Tuning an antibody interface on human PPT2

The antibody covers a patch of short helices and loops on the human lysosomal thioesterase PPT2, where exposed aromatic and aliphatic side chains lie among charged neighbours. All structures and outcomes here come from prediction, not from binding measurements.

The target is: SYKPVIVVHGLFDSSYSFRHLLEYINETHPGTVVTVLDLFDGRESLRPLWEQVQGFREAVVPIMAKAPQGVHLICYSQGGLVCRALLSVMDDHNVDSFISLSSPQMGQYGDTDYLKWLFPTSMRSNLYRICYSPWGQEFSICNYWHDPHHDDLYLNASSFLALINGERDHPNATVWRKNFLRVGHLVLIGGPDDGVITPWQSSFFGFYDANETVLEMEEQLVYLRDSFGLKTLLARGAIVRCPMAGISHTAWHSNRTLYETCIEPWLS

The starting Fv is: VH: QVQLVQSGAEVKKPGSSVKVSCKASGGTFSDYAISWVRQAPGQGLEYLGYIIPIFGTAKYNEKFKGRVTITADKSTSTAYMELSSLRSEDTAVYYCARGPGFSDFWEGYFDYWGQGTMVTVSS VL: DVVMTQSPLSLPVTLGQPASISCRSSQSLVYRDGNTYLYWFQQRPGQSPRRLIYKVSNRDSGVPDRFSGSGSGTDFTLKISRVEAEDVGVYYCMQGTHWPYTFGQGTKLEIK

Predicted structure:
């Protein structure tokens, strides 16, 4: 039988968005128990990410307890950050495959149409003014906003991303790294035509330098210092990179070729 | 120019509820926090909580958790504060005030205030 | 909760003379972004509060230049260089760095 699959949705999302993914799993892995977590839906996805991590942790504990052989996580967009934090804070998780589906793992620096619905007059070059304030850090988007032109503010004020990345000192950082390293595989999925994640390489732990030149994962300080275990996982052969062109942000969970190529092989 | 106009004075019995409205005009309603602050007669100011209308998220001072509900109706540019299980010590003027906003990078905590709504709780 | 302590609580002042109001917080109001979220409000008799100063020392539009704010960390001051009759009212400091936001107890300014 197949390991249970837990699905964590993204910003302004709900469990319905994954109906096609559920169909694909049922077709290729019949009998698999798939749970799409119905927490922090819609506007509730704007709550601070640490709040979301706590709520999702409470929901996953009974599922993991029923499956001592392990579980898989499929985590979409903002949900991939929730899941990575879960893996860091849970010393008893039994996750085999962590499948990160077009998630802004190194942050977001884009004011695409998706975000302009929220901030119709905002420009990416100015969001640092509010996002790094105490008020701004109460919103999930600002928890992973990463302005490459105000890196000092990001490093000092980010209440979530800078901490889970080990970019700012935290007393639990060593424990978080140990816990994250318990994962069997880290499957990174994303692509250049996503249209929302900016830069799209954030889904692969790449990000802009101060000149908006993308530095890939292996060029990032968090990788080189092995702050939360990326270098260790790569050396262990546990990181799978599965880029795919031609897929827009809202289509990752409804593209059959993407599923068969990047997700299906990891759902043992 | 931003204006916040509140609903009229209310007289309530202990144990009942009150819902005060705050209608915004002259600016962008959905982008700004709308905060609620009260002032008992002859006393200072006390913060209850806020809502961000575009996100629909509200945050409450723990002192009032379970008794206060803050909501917003974007279509009418109106925020509401409902206080339940009223006690005589809830007698106060209730103010709405505008907080920080995302879209124009406004740093204003409470830069515009409503005129206040007197709520009297007596038996 | 961060306690905001004002002194004096009552401030009788002669017209044309300076006035100074102190506000002290139980914790530093400097946030990790380098800003200090300390505010001053004026409430004239029978009116809603009005913001005078934001982020320690920045005067709002339409606030006379006789009002000034200063301070850092935990200790803050509002000064009025020459008190006028229209300045009668209660003055509050407020902090926005720590949730929940909290106000000082108020300073009542009166003309002698």
């Amino acid at each position: 039988s197949y390991k249970p699959v837990i699905v964590v949705h993204g910003l302004f999302d709900s469990s319905y968005s994954f109906r096609h993914l559920l169909e694909y799993i049922n077709e290729t892995h019949p009998g698999t128990v798939v749970t799409v977590l119905d927490l922090f839906d819609g506007r509730e996805s704007l709550r601070p990410l640490w709040e979301q991590v706590q709520g999702f942790r409470e929901a996953v504990v009974p599922i993991m307890a029923k499956a001592p052989q392990g579980v898989h996580l499929i985590c979409y967009s903002q949900g991939g950050l929730v899941c990575r934090a879960l893996l860091s804070v849970m010393d008893d998780h039994n996750v085999d495959s962590f499948i990160s589906l077009s998630s802004p793992q190194m942050g977001q620096y884009g004011d695409t149409d998706y975000l302009k619905w929220l901030f119709p007059t905002s420009m990416r070059s100015n969001l640092y003014r509010i996002c790094y304030s105490p008020w701004g850090q109460e919103f999930s988007i600002c928890n992973y906003w990463h302005d490459p032109h105000h890196d000092d503010l990001y490093l000092n004020a980010s209440s979530f991303l800078a901490l889970i990345n080990g970019e700012r000192d935290h007393p639990n950082a060593t424990v978080w790294r140990k816990n994250f390293l318990r994962v069997g595989h880290l499957v990174l999925i994303g692509g250049p035509d996503d249209g929302v994640i900016t830069p799209w390489q954030s889904s692969f732990f790449g990000f802009y330098d101060a000149n908006e030149t993308v530095l890939e994962m292996e060029e990032q300080l968090v990788y080189l210092r092995d702050s939360f275990g990326l270098k260790t996982l790569l050396a262990r052969g546990a990181i799978v990179r599965c880029p795919m062109a031609g897929i827009s942000h809202t289509a990752w969970h409804s593209n059959r070729t993407l599923y068969e190529t990047c997700i299906e092989p990891w759902l043992s | 120019q931003v204006q916040l106009v509140q609903s009229g004075a209310e007289v309530k019995k202990p144990g009942s509820s009150v819902k005060v409205s705050c209608k915004a005009s002259g600016g962008t309603f959905s982008d700004y926090a709308i905060s609620w602050v009260r002032q008992a007669p002859g006393q200072g100011l006390e913060y209850l909580g806020y809502i961000i209308p575009i996100f629909g998220t509200a945050k409450y001072n723990e002192k009032f958790k379970g008794r206060v509900t803050i909501t917003a109706d974007k279509s009418t540019s109106t925020a509401y504060m409902e206080l339940s299980s009223l006690r005589s010590e809830d007698t106060a003027v209730y103010y709405c005030a505008r907080g920080p906003g995302f879209s124009d990078f406004w740093e204003g905590y409470f830069d515009y205030w409503g005129q206040g709504t007197m709520v009297t709780v007596s038996s | 909760d961060v306690v905001m302590t004002q002194s004096p609580l009552s401030l009788p002042v002669t017209l044309g003379q300076p006035a100074s109001i102190s506000c002290r917080s139980s914790q530093s109001l400097v946030y990790r972004d380098g800003n200090t979220y300390l505010y001053w409000f004026q409430q004239r008799p029978g009116q809603s509060p009005r913001r005078l100063i934001y982020k320690v020392s920045n005067r709002d539009s339409g606030v006379p230049d006789r009002f000034s704010g200063s301070g850092s960390g935990t200790d803050f001051t509002l000064k009025i260089s020459r008190v006028e009759a229209e300045d009668v009212g209660v003055y509050y400091c407020m902090q926005g760095t720590h949730w929940p936001y909290t106000f000082g107890q108020g300073t009542k300014l009166e003309i002698k």

Binder residues carry H: or L: for the heavy or light chain, target residues have no prefix, and numbering is sequential along each chain. Initially, the heavy chain gathers around Trp135 and Phe139, while CDR-L1 rests against Pro134. This is our first baseline.

The first design combines H:F102Y and H:S103D in CDR-H3. H:Phe102 sits among Phe119, Trp135 and Phe139, and H:Ser103 grazes Thr121. The result is a probable predicted loss, so the baseline stays. The tyrosine lies against Met123, Asn126, Arg129 and Ile130, the pose shifts, and H:Phe55 leaves Leu46 and Leu118. The aromatic cluster may accommodate a hydroxyl poorly.

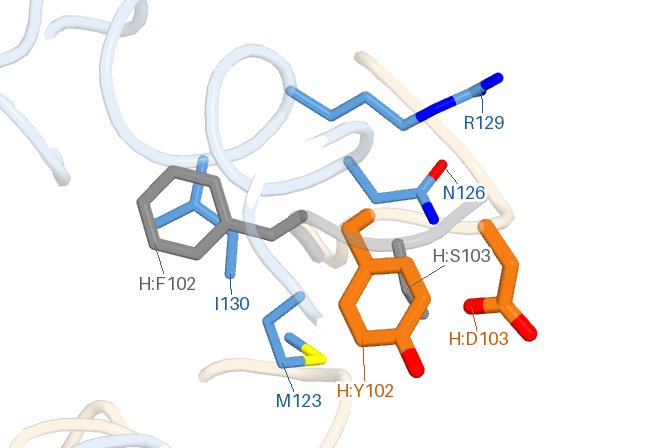
H:F102Y and H:S103D near Met123, Asn126, Arg129 and Ile130, with old side chains gray, new ones orange and target residues blue. Each close-up shows one of several predicted models, with close polar atoms joined by dashes; only those that persist from model to model count as bonds in the text.

Next, H:F102Y comes with H:G56D, at a CDR-H2 glycine that skims Arg43. This is expected to hurt, though with some doubt, and is dropped. H:Asp56 forms a salt bridge with Arg43, but H:Tyr102 again abandons Trp135 and Phe139 as the pose moves, which may outweigh the new charge pair.

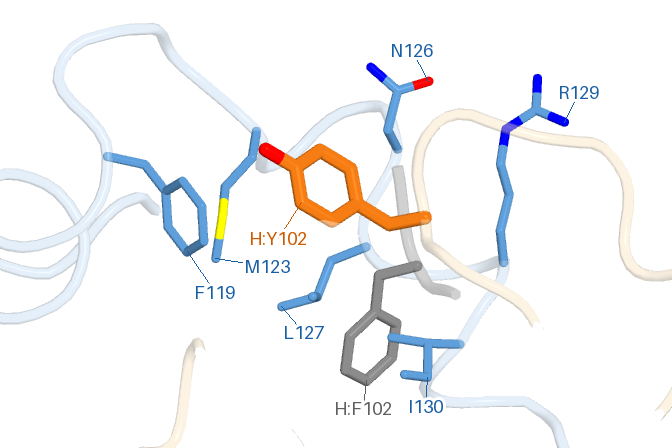
H:F102Y with Phe119, Met123, Asn126 and Arg129.

Another design pairs H:F102Y with L:H98R, replacing a CDR-L3 histidine that has no stable contact. The modelled interface deteriorates, and neither is kept. The arginine finds no partner, and the tyrosine leaves the aromatic cluster in another shifted pose. H:F102Y is the common suspect, although it is never tested alone.

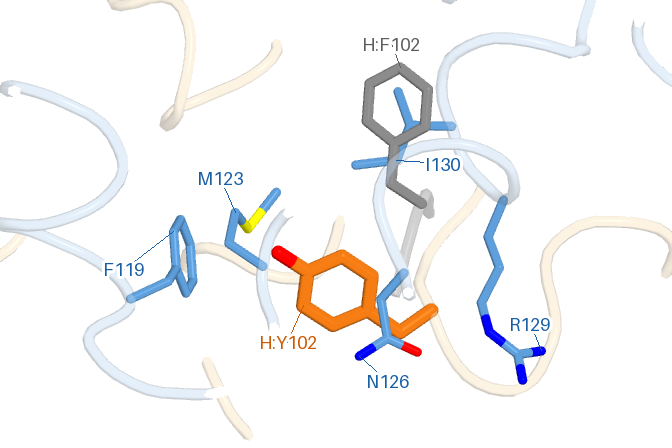
H:F102Y beside Phe119, Met123, Asn126, Arg129 and Ile130.

Now come H:T57I, H:F105Y and L:W99R. H:Thr57 brushes Arg43 and Phe139, H:Phe105 leans on Arg129, and L:Trp99 has no consistent partner. The set is a predicted gain and becomes the baseline. H:Ile57 meets Leu46, H:Tyr105 disengages, and L:Arg99 forms a salt bridge with Glu138, which H:Lys59 relinquishes. Both the hydrophobic contact and the new charge pair make chemical sense, but their contributions cannot be separated.

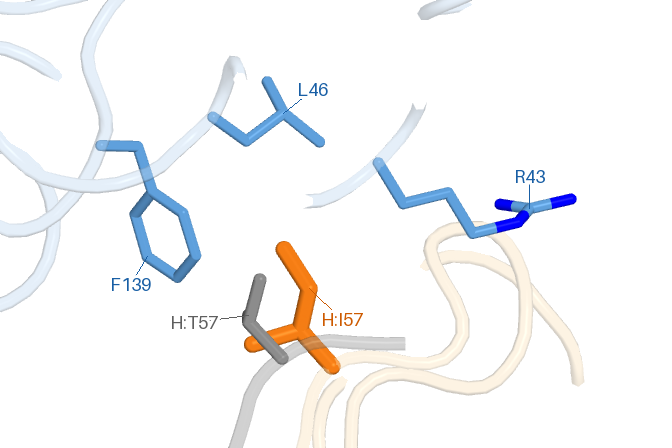
H:T57I with Arg43, Leu46 and Phe139.

In CDR-H2, H:I54M and H:I57F follow. H:Ile54 hydrogen-bonds to Arg43 through its backbone, and H:Ile57 touches Leu46. The prediction is essentially unchanged, so the baseline holds. The methionine reaches Trp117 and Leu118, while the phenylalanine exchanges Leu46 for Arg47 and Phe139, apparently an even trade overall.

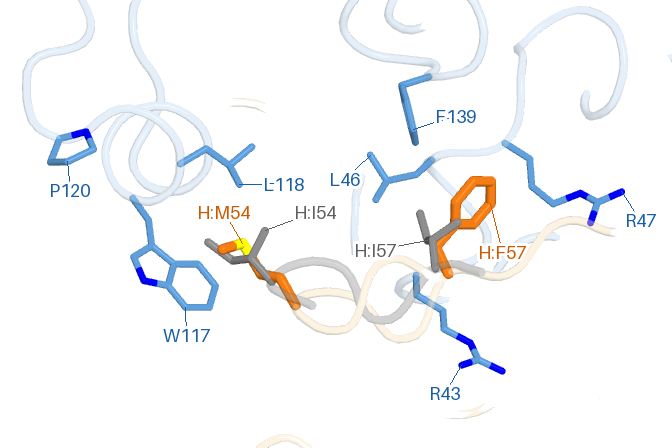
H:I54M and H:I57F amid Leu46, Arg47, Trp117, Leu118 and Phe139.

Over in CDR-L1, L:D33N and L:G34A alter an aspartate lying against Tyr132 and a glycine without lasting contact. The modelled interface neither improves nor deteriorates, and the pair is left behind. The asparagine hydrogen-bonds to the Tyr132 backbone, and the alanine stays unengaged. Such a bond may do little more than replace one to water.

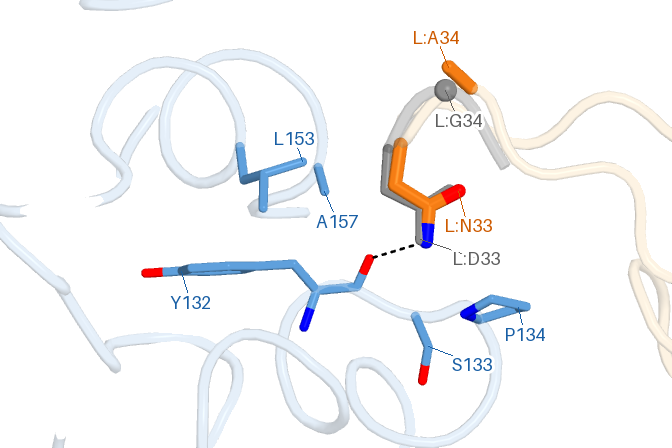
L:D33N and L:G34A near Tyr132, Ser133 and Pro134.

The single mutation H:D31Y replaces a CDR-H1 aspartate that only just reaches Thr121. It is expected to help and is carried forward. The ring settles against Pro120. Elsewhere, H:Ala33 regains Trp135, the H:Gly101 backbone hydrogen-bonds to that tryptophan, and H:Asp104 bonds to Ser122. Aromatic rings pair well with proline, and this contact plausibly steadies the neighbouring loops too.

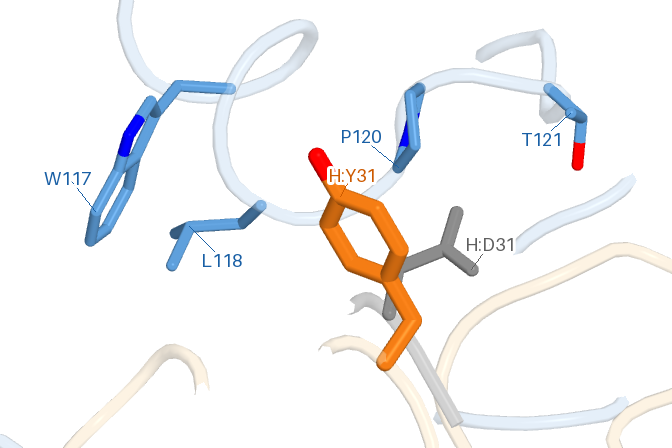
H:D31Y with Trp117, Leu118, Pro120 and Thr121.

The next design carries H:Y31D, H:I54M and H:G101S. The outgoing tyrosine contacts Pro120, the isoleucine Arg43 and Trp117, and the glycine Trp135. A predicted loss follows, leaving the baseline in place. Methionine picks up Pro120, but H:Asp31 makes no stable contact and H:Ser101 lacks the backbone bond to Trp135. Losing either the ring or that bond could be responsible.

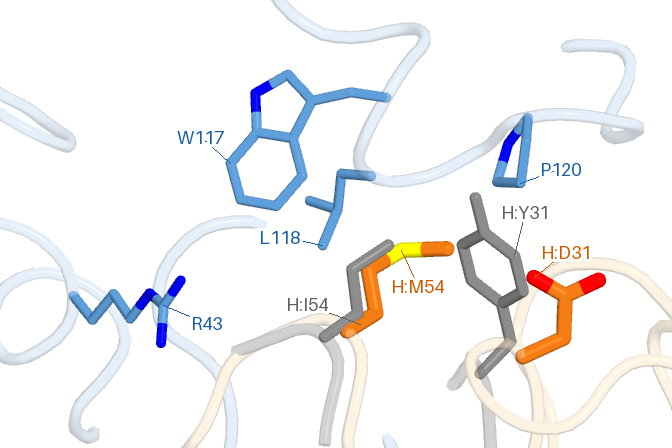
H:I54M and H:Y31D near Arg43, Trp117, Leu118 and Pro120.

H:Y31D and H:I54M then appear with H:S103P, at a serine lightly touching Thr121, Ser122 and Ile130. The modelled interface deteriorates sharply, and the design is discarded. The aspartate is again unengaged, methionine meets Leu118, and proline makes only glancing contact. Trp135 loses H:Ala33, H:Tyr50 and the H:Gly101 bond. Proline may constrain CDR-H3 unfavorably, compounding the removal of the tyrosine.

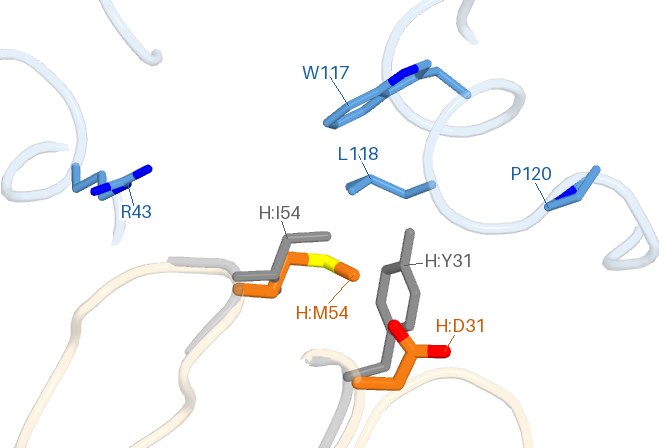
Arg43, Trp117, Leu118 and Pro120 around H:I54M and H:Y31D.

Another combination joins H:Y31D, at the Pro120 contact, with H:K59R, whose CDR-H2 lysine currently pairs with Glu51. Together they are expected to hurt and are not retained. Arginine bridges both Glu51 and Glu138 but approaches the positive Arg47. The Pro120 contact disappears, and H:Trp106 leaves Ser133 and Trp135. The extra salt bridge seems insufficient compensation.

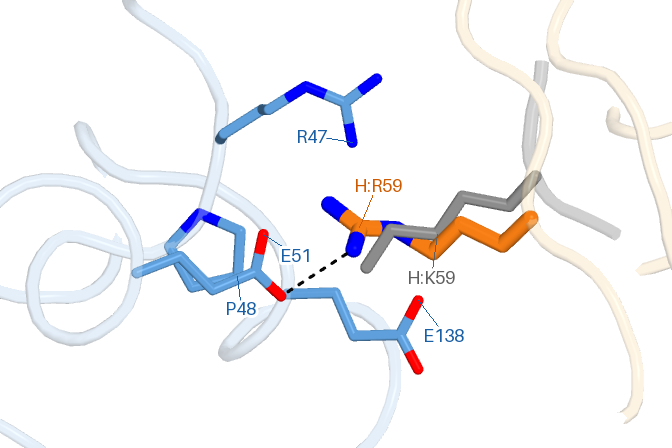
H:K59R with Arg47, Pro48, Glu51 and Glu138.

H:K59R is also tried with L:G34A, changing the same Glu51 partner and the unengaged light-chain glycine. This is a predicted loss, so the baseline stands. H:Arg59 sits near Arg47 without a salt bridge, and the H:Gly101 and H:Asp104 hydrogen bonds vanish. Since the alanine still has no steady contact, charge repulsion at the arginine is the likelier cause.

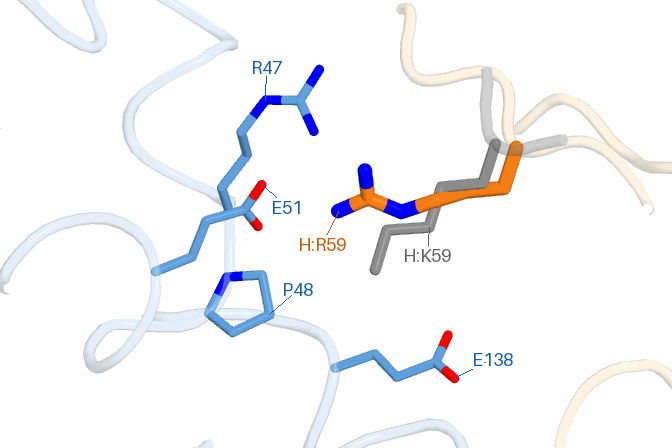
Arg47, Pro48, Glu51 and Glu138 around H:K59R.

Next are H:Y50W, H:I54M, H:Y105D and L:G96A. H:Tyr50 lies against Trp135, H:Ile54 contacts Arg43 and Trp117, H:Tyr105 has no stable partner, and L:Gly96 skims Pro134. The modelled interface improves slightly, and all four enter the baseline. H:Trp50 spans Trp135 and Phe139, while the other mutated positions keep their previous roles. L:Arg99 adds a hydrogen bond to the Pro134 backbone. The larger ring may cover the aromatic patch better, though no mutation is isolated.

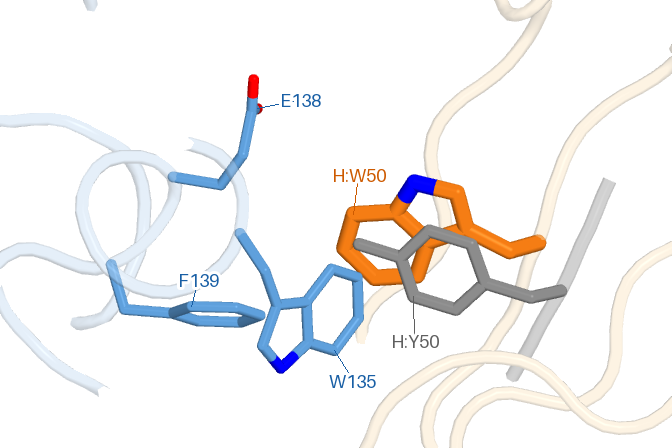
H:Y50W with Trp135, Glu138 and Phe139.

On this background come H:Y31D, H:I57Y and H:D105Y. H:Tyr31 rests on Pro120, H:Ile57 touches Arg43 and Leu46, and H:Asp105 is unengaged. The combination is expected to hurt and is set aside. H:Tyr57 reaches Leu46, Arg47 and Phe139 and bonds to the Glu138 backbone, but H:Asp31 scarcely reaches Pro120, and hydrogen bonds to Arg47 and Ser122 are lost. Removing H:Tyr31 is again a plausible cause.

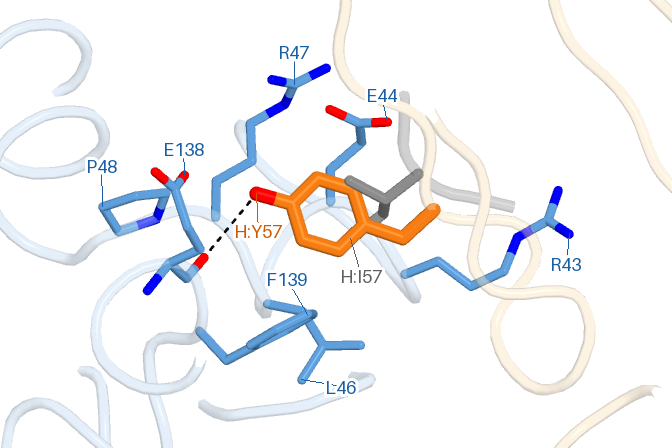
H:I57Y among Arg43, Leu46, Arg47, Glu138 and Phe139.

H:S103T and H:D105Y change the serine bordering Thr121, Ser122 and Ile130, and the same unengaged aspartate. The outcome is a slight predicted loss, and neither is adopted. Contacts at both positions are unchanged, so they offer no explanation, although L:Arg99 loses its bond to Pro134.

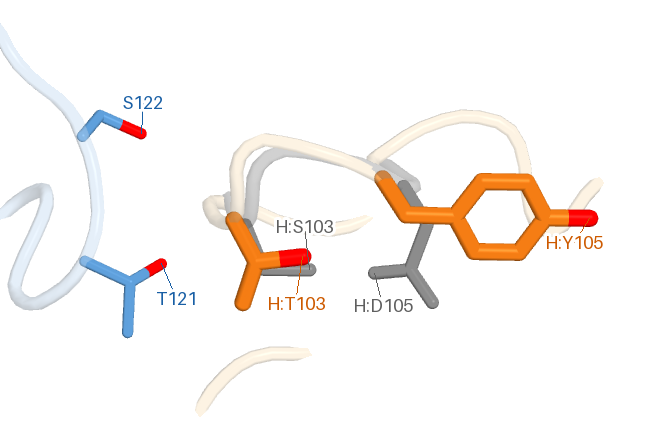
H:S103T and H:D105Y near Thr121 and Ser122.

The best design therefore carries H:D31Y, H:Y50W, H:I54M, H:T57I, H:F105D, L:G96A and L:W99R. It shows a large predicted gain over the start, with a confidently modelled interface.

Its sequence is: VH: QVQLVQSGAEVKKPGSSVKVSCKASGGTFSYYAISWVRQAPGQGLEYLGWIIPMFGIAKYNEKFKGRVTITADKSTSTAYMELSSLRSEDTAVYYCARGPGFSDDWEGYFDYWGQGTMVTVSS VL: DVVMTQSPLSLPVTLGQPASISCRSSQSLVYRDGNTYLYWFQQRPGQSPRRLIYKVSNRDSGVPDRFSGSGSGTDFTLKISRVEAEDVGVYYCMQATHRPYTFGQGTKLEIK

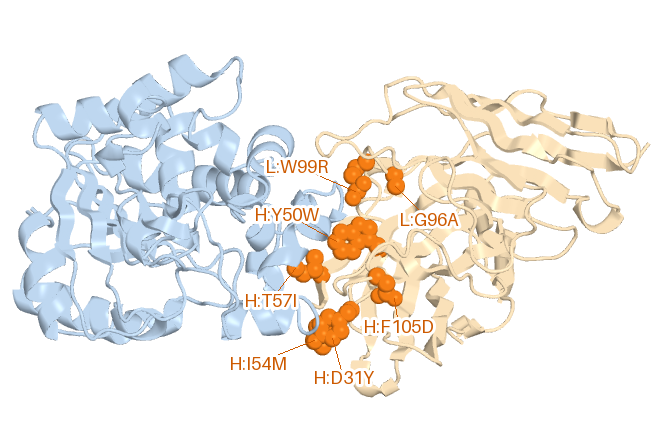
The final complex, with the target pale blue, the binder pale orange and side chains that differ from the start as orange spheres.

The predictions favor a hydrophobic enclosure of Trp135 and Phe139, built from H:Trp50, H:Ile52 and H:Phe102, with H:Ala33, H:Pro100, H:Trp106 and the H:Gly101 backbone also holding Trp135. The clearest single preference is tyrosine over aspartate at H:31, facing Pro120. Nonpolar side chains at H:54, H:55 and H:57 cover Leu46, Trp117 and Leu118, and arginine at L:99 complements Glu138, though these rest on contacts and combined mutations. With the same caution, the models argue against tyrosine at H:102, arginine at H:59 beside Arg47, and serine at H:101 or proline at H:103. Added peripheral salt bridges are not expected to pay when the aromatic centre loses contacts.